Engineer: A tryptophan stands out at this site, on a target helix just past a loop rich in charged residues. The target is a bacterial response regulatory domain-containing protein, and the binder is an 84-residue minibinder.

Target sequence: MKSDRAVSIALYSDDSTVRASVRSALGKAISDDISIKEIVDFATASALRLYVDSKKRVDLFILDGEAVPEGGMGVARQLKDEVFNCPPVLLITGRADDNWLATWSRAEGMITHPIDPFNLAKKCAAILNAAQVNSVNPANTTVN

Starting binder: SKLSEERRKKYKEQDQALRLLMKIAEKYGLTPEQVNKISKEIEKDVNKPVGKKTQKKIEKDVKEELKRTGSGEKIPEILKKYFN

The two are predicted to dock like this:
């Protein structure tokens, strides 16, 4: 019997279609050895910030770079600046040429709209596997 | 432990300015070097939000600069005028 890793995902987009697409694309598992414990989604950046401030566990942020009124890249930049050992961030962008905005935000990766389920899962797995090597305390970790 | 409101506003404004820069770069064919230079100025000097009316003024000024010079060398100065 192999150990499975269950991850908590915080998802932000003002667009309910984007949130539904991400949920549908991920399903119940990201890869054979990474399952999804929960996806908590937020329609506003303010709600996401309150969740982060409450120190709830987050293993991955998925942020819509095209969200309004606050774009996910600015939210990512704040999380990276202010959250100690910030969990990884995956950005969803409108075009491939937004790569320098993803770099500015210090996100660990990006994908483009429209959301491809295979590409999303693959990118999430890669980011989560890289973060696991850097984990200081894998059990009961909260956003800190 | 609360995320800073001051940094939220700063990064929200920088996000808006950088996304506008990307739209301008695509529309008017800015080179990667031009985009990089402008993005660094935006990181240093964005002090206010840019609404839709101001975005139209920026696009007009950028279009006129490209028509006048073909190179767009003053586009960073144009953007800086509206972000400070």
């Amino acid at each position: 019997m192999k150990s499975d890793r269950a991850v908590s995902i915080a998802l932000y987009s003002d667009d309910s279609t984007v949130r539904a697409s991400v949920r549908s694309a991920l399903g119940k598992a990201i890869s054979d050895d990474i399952s999804i414990k929960e996806i908590v989604d937020f329609a506003t950046a303010s709600a996401l910030r309150l969740y982060v401030d409450s120190k709830k566990r987050v293993d991955l942020f998925i942020l819509d770079g095209e969200a309004v009124p606050e774009g996910g890249m600015g939210v990512a930049r704040q999380l990276k600046d202010e959250v100690f050992n910030c969990p990884p961030v995956l950005l969803i962008t409108g075009r491939a040429d937004d790569n320098w905005l993803a770099t500015w935000s210090r996100a660990e990766g990006m994908i483009t709209h429209p959301i491809d389920p295979f590409n999303l899962a693959k990118k999430c797995a890669a980011i989560l596997n890289a973060a696991q090597v850097n984990s200081v305390n894998p059990a009961n970790t909260t956003v800190n | 432990s609360k995320l800073s409101e001051e940094r939220r506003k700063k990064y929200k404004e920088q996000d808006q300015a950088l996304r506008l820069l990307m739209k301008i770069a695509e529309k008017y064919g800015l080179t990667p070097e031009q985009v990089n230079k402008i993005s660094k100025e935006i990181e240093k000097d964005v002090n206010k939000p840019v609404g839709k009316k101001t975005q139209k003024k920026i696009e007009k000024d950028v279009k006129e600069e490209l028509k006048r010079t073909g190179s767009g060398e003053k586009i960073p100065e144009i953007l800086k005028k509206y972000f400070n």

How do they fit together?

Analyst: All the structures and binding outcomes here come from computation, and none is a measurement. The binder's first helix runs from the target's D81 and E82, past G74, to that tryptophan, W100, which the second helix also touches. Each trial mutates the parent sequence, meaning the best binder so far.

Engineer: Is E26K an upgrade?

Analyst: No, a predicted downgrade. The binder's E26, on the first helix, forms a salt bridge with the target's R95. Lysine would put like charges together, a plausible cause, though the variant cannot be placed reliably on the target.

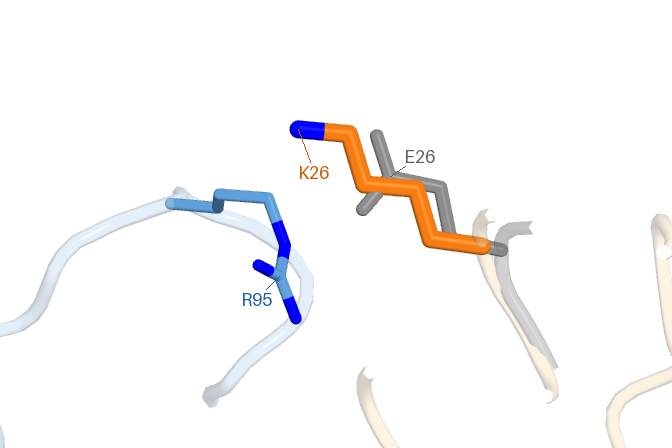
E26K overlaid on the parent's pose near target R95, with the old side chain gray, the new one orange and target residues blue. Here and below, any dashes link polar atoms that lie close in one sampled model; a bond that most other predictions lack is treated as absent in the text.

Engineer: Does D15N weaken or strengthen binding to the target?

Analyst: It greatly weakens predicted binding. Midway along the binder's first helix, D15 hydrogen-bonds to the backbone of target M73 and G74. Exposed backbone NH groups at the start of a helix suit a negative charge, which asparagine lacks. That is an inference, since the variant's pose is uncertain.

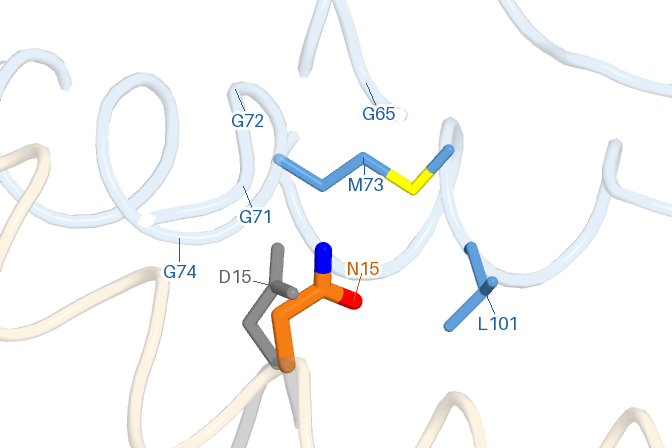
D15N overlaid on the parent's pose, with target G71, G72, M73 and G74.

Engineer: Is binding enhanced by the M22E variant?

Analyst: No, it is predicted to be sharply diminished. The binder's M22, on the first helix, rests against target D97 and W100. No dependable pose emerges for the variant, but glutamate probably meets repulsion from the target's D97 and D98.

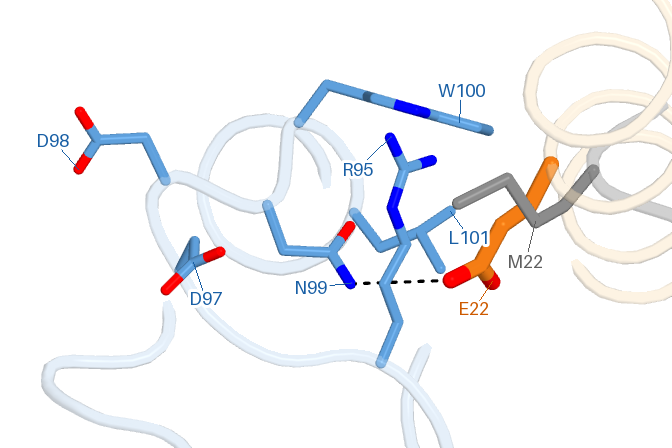
M22E with target R95, D97, D98, W100 and L101.

Engineer: Is N36E an upgrade?

Analyst: Yes, a predicted upgrade, and it joins the parent sequence. Neither side chain at this second-helix position keeps a stable contact with the target. Binder D15 gains packing against target M73, but the contacts offer no clear explanation.

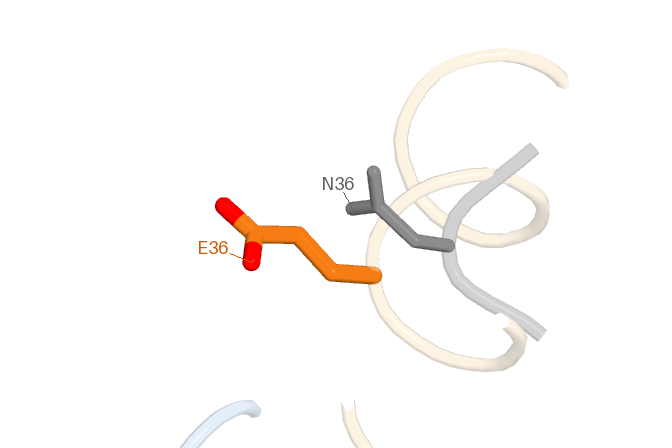
N36E, with no target residue near enough to draw.

Engineer: Does M22R+V35S weaken or strengthen binding?

Analyst: It greatly strengthens modelled binding, and both mutations are carried forward. In the parent sequence, M22 lies against target R95, W100 and L101. Arginine keeps that packing and adds salt bridges to target E66 and D98, despite the like charge of R95 nearby. Its long stem and charged tip seem suited to a greasy patch bordered by acids.

On the binder's second helix, position 35 touches target W100 before and after, while P32 now meets target D97 and E36 reaches W100. This trial alone cannot divide the credit between the mutations.

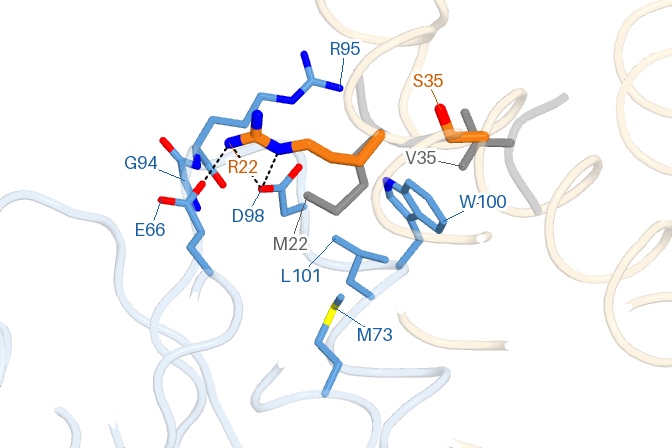
M22R+V35S with target E66, R95, D98, W100 and L101.

Engineer: Is binding enhanced by D15I?

Analyst: No, it is greatly diminished in the prediction. Isoleucine lies against target G74 and W104, but its side chain cannot make aspartate's hydrogen bonds to the backbone of M73 and G74. Hydrophobic contact appears to be a poor substitute.

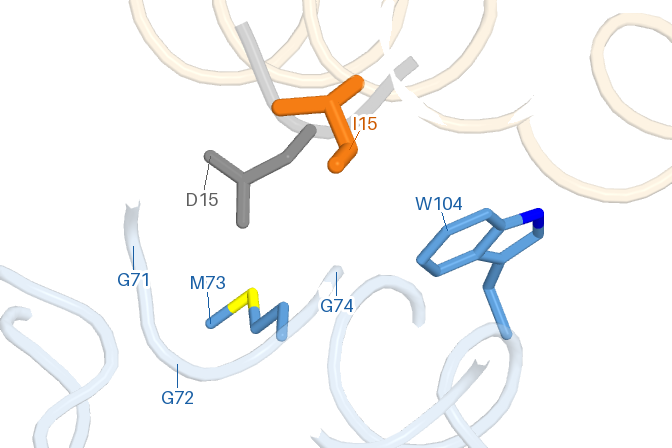
D15I with target G71, M73, G74 and W104.

Engineer: Is L79F, on the binder's fourth helix, an upgrade?

Analyst: Yes, a computed upgrade, and it enters the parent sequence. Neither leucine nor phenylalanine touches the target consistently, and binder R7 loses its salt bridge to target E82. The larger ring might improve the binder's own packing, but the interface does not explain the gain.

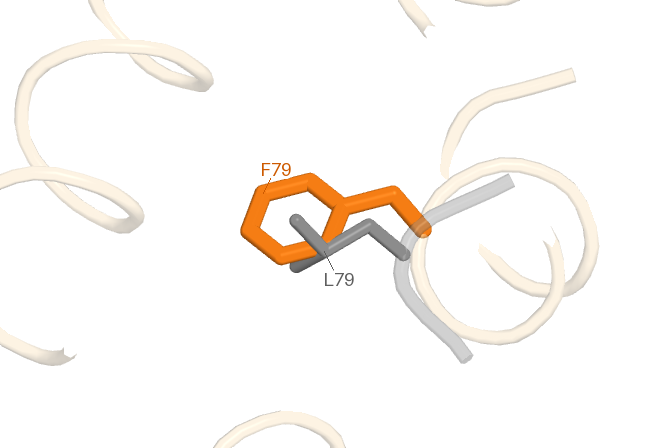
L79F in the binder, with no target residue within drawing range.

Engineer: Does S35V weaken or strengthen binding?

Analyst: It weakens predicted binding, so serine stays. Both side chains touch target W100, but with valine back, binder P32 loses target D97 and binder E36 loses W100. This reversal isolates a contribution from serine, perhaps because its small size lets the second helix settle closer.

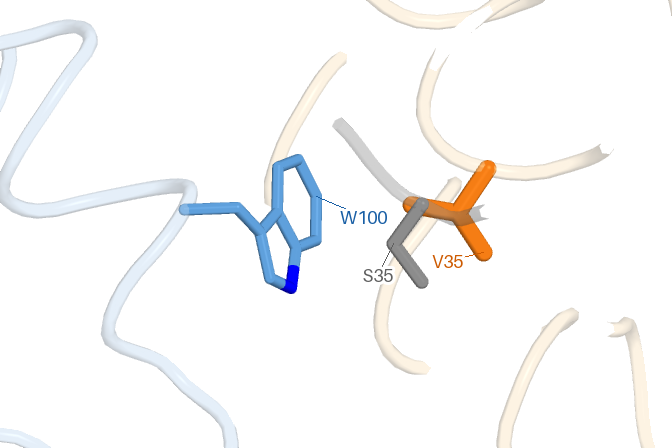
S35V beside target W100.

Engineer: Is binding enhanced by the Y11E+R19S variant?

Analyst: No, modelled binding is much diminished. Both positions are on the binder's first helix. Y11 fits among target G74, R77, Q78 and W104 and hydrogen-bonds to D81. Glutamate gains a salt bridge to R77, but gives up much of that packing and sits near the negative D81.

Binder R19 hydrogen-bonds to the backbone of target E66 and A67, whereas serine only grazes G65 and M73. The binder also shifts on the target, and neither mutation can be blamed alone.

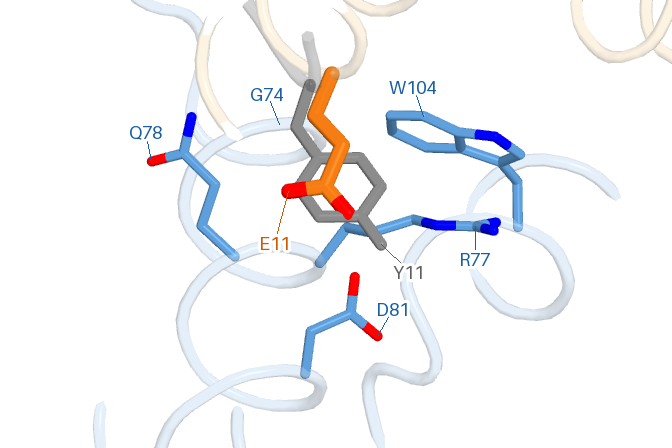
Y11E with target G74, R77, Q78, D81 and W104.

Engineer: Is E5K an upgrade?

Analyst: No, more of a sidegrade in the prediction, so the parent sequence stands. Early in the first helix, neither residue has a lasting hold on the target, which may be why either charge is tolerated. Binder L3 loses contact with target V52, D53 and Q78 at no evident cost.

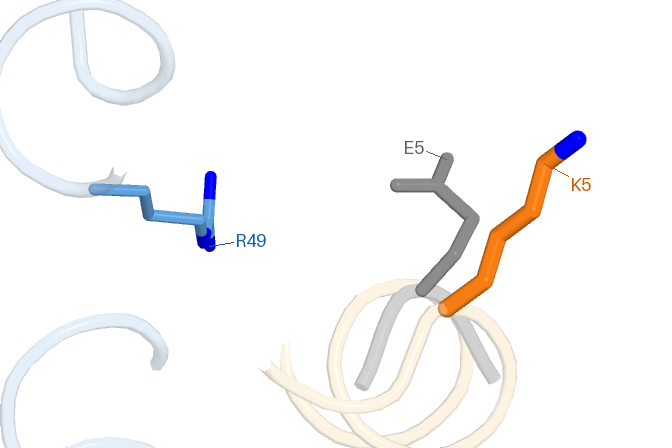
E5K with target R49.

Engineer: Does L3Q weaken or strengthen binding?

Analyst: It weakens computed binding severely. In the binder's opening loop, L3 nestles among target R49, V52, Q78 and E82, with a backbone hydrogen bond to D53. Glutamine holds none of these contacts steadily. A nonpolar side chain probably helps pin this end down.

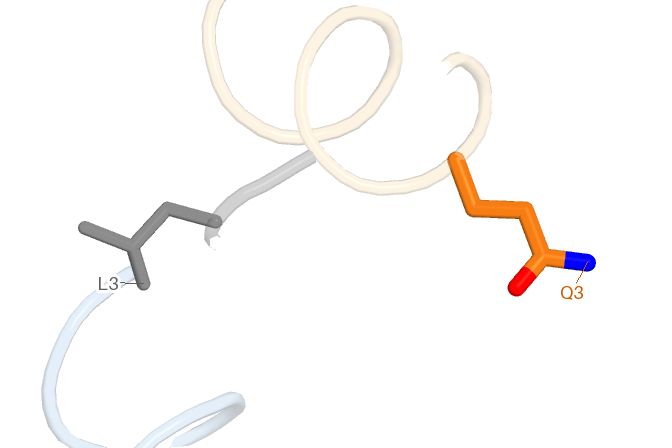
L3Q with the old binder overlaid on the new pose and no target residue near enough to draw.

Engineer: Is binding enhanced by R19K?

Analyst: No, it is predicted to be diminished. Lysine keeps the packing against target E66 and M73 and the hydrogen bond to the A67 backbone, but loses the bond to the E66 backbone. Charge alone seems insufficient, as arginine's broad tip is better shaped to span neighboring carbonyls.

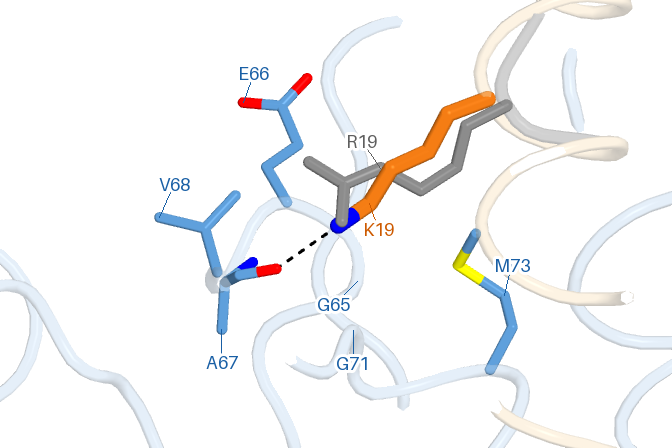
R19K with target G65, E66, A67 and M73.

Engineer: Is D15I an upgrade now that the parent sequence carries L79F?

Analyst: No, a predicted downgrade again, though less severe. Isoleucine now touches target M73 and W104, and the hydrogen bonds to the M73 and G74 backbone again vanish. Together with D15N, this suggests that the site prefers a negatively charged acceptor.

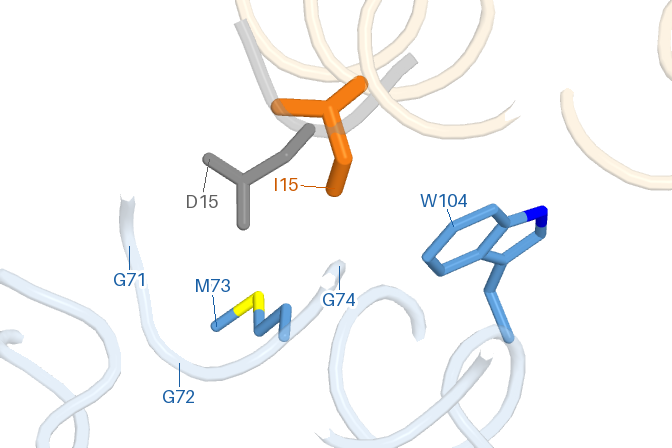
D15I near target G71, G72, M73, G74 and W104.

Engineer: Does R22E weaken or strengthen binding?

Analyst: It greatly weakens binding in the model. The salt bridges to target E66 and D98 disappear, packing shrinks to W100, and glutamate sits near the negative D98. As with M22E, an acid seems poorly matched to this patch.

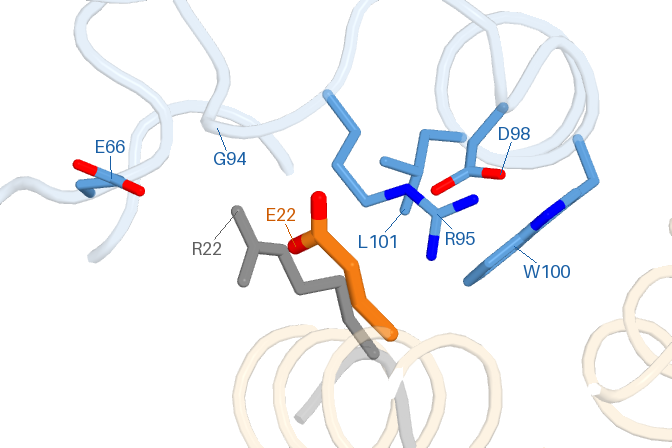
R22E with target E66, R95, D98, W100 and L101.

Engineer: Is binding enhanced by the R8Y variant?

Analyst: No, predicted binding falls steeply. The binder's R8, on the first helix, lies against target R49 despite their like charges. Tyrosine instead contacts target E70, G74, V75 and Q78 and hydrogen-bonds to the G71 backbone. Meanwhile binder R7, Y11 and K12 lose contacts with target D81, W104 and E70, respectively. The ring may gain its place at its neighbors' expense.

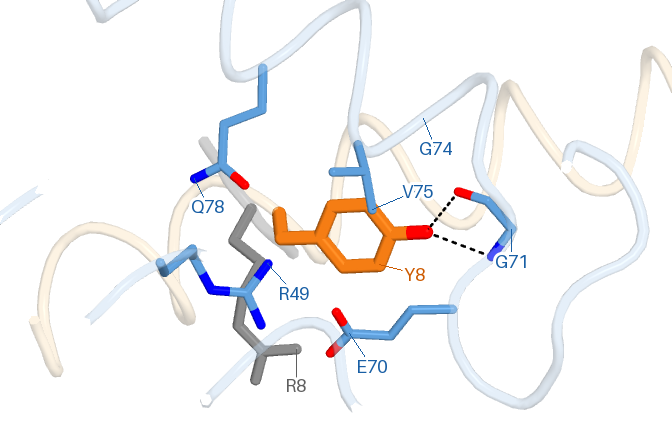
R8Y with target R49, E70, G71, G74, V75 and Q78.

Engineer: Is R7Y an upgrade?

Analyst: No, a predicted sidegrade, and it is not kept. Near the start of the binder's first helix, R7 forms a salt bridge with target D81 and touches E82. Tyrosine leans on target Q78, D81 and E82, and that packing may offset the lost bridge.

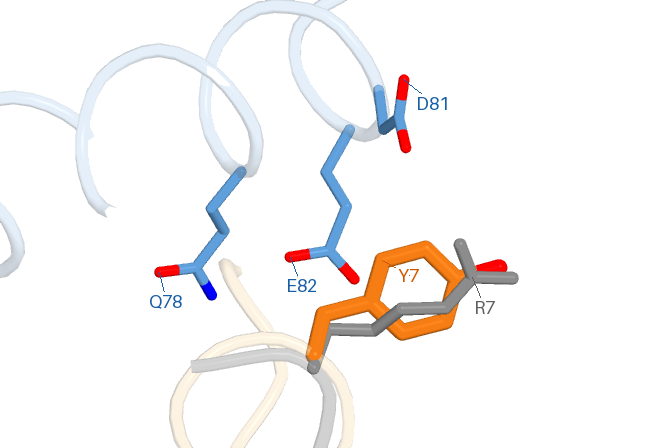
R7Y with target Q78, D81 and E82.

Engineer: Which design is best overall?

Analyst: The one carrying M22R+V35S+N36E+L79F, which is predicted to bind far better than the start.

Its sequence: SKLSEERRKKYKEQDQALRLLRKIAEKYGLTPEQSEKISKEIEKDVNKPVGKKTQKKIEKDVKEELKRTGSGEKIPEIFKKYFN

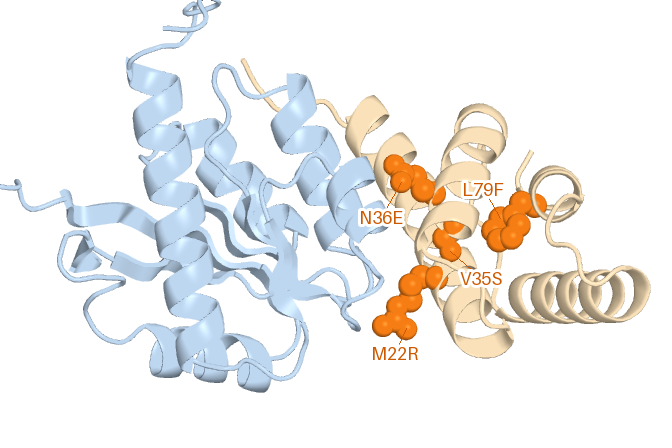
The whole final complex, with the target pale blue, the binder pale orange and the side chains of M22R+V35S+N36E+L79F as orange spheres.

Engineer: What does this target want from a binder?

Analyst: The predictions favor an interface carried by the binder's first helix and opening loop. They favor nonpolar leucine at position 3, aspartate at 15 for the backbone of target M73 and G74, and arginine at 19 for the backbone of target E66 and A67. Arginine at 22 suits target E66 and D98, though its advantage over methionine is never isolated. Tyrosine at 11 packs broadly, but is likewise changed only in a pair.

On the second helix, small serine is preferred to valine at 35, beside target W100. Binder E36 and F79 help for reasons the contacts leave unclear, while positions 5 and 7 tolerate lysine and tyrosine, respectively.

In the binder, the predictions argue against glutamate at 22, lysine at 19 or 26, asparagine or isoleucine at 15, and glutamine at 3. They also disfavor tyrosine at 8, where new contacts come with losses at neighboring positions.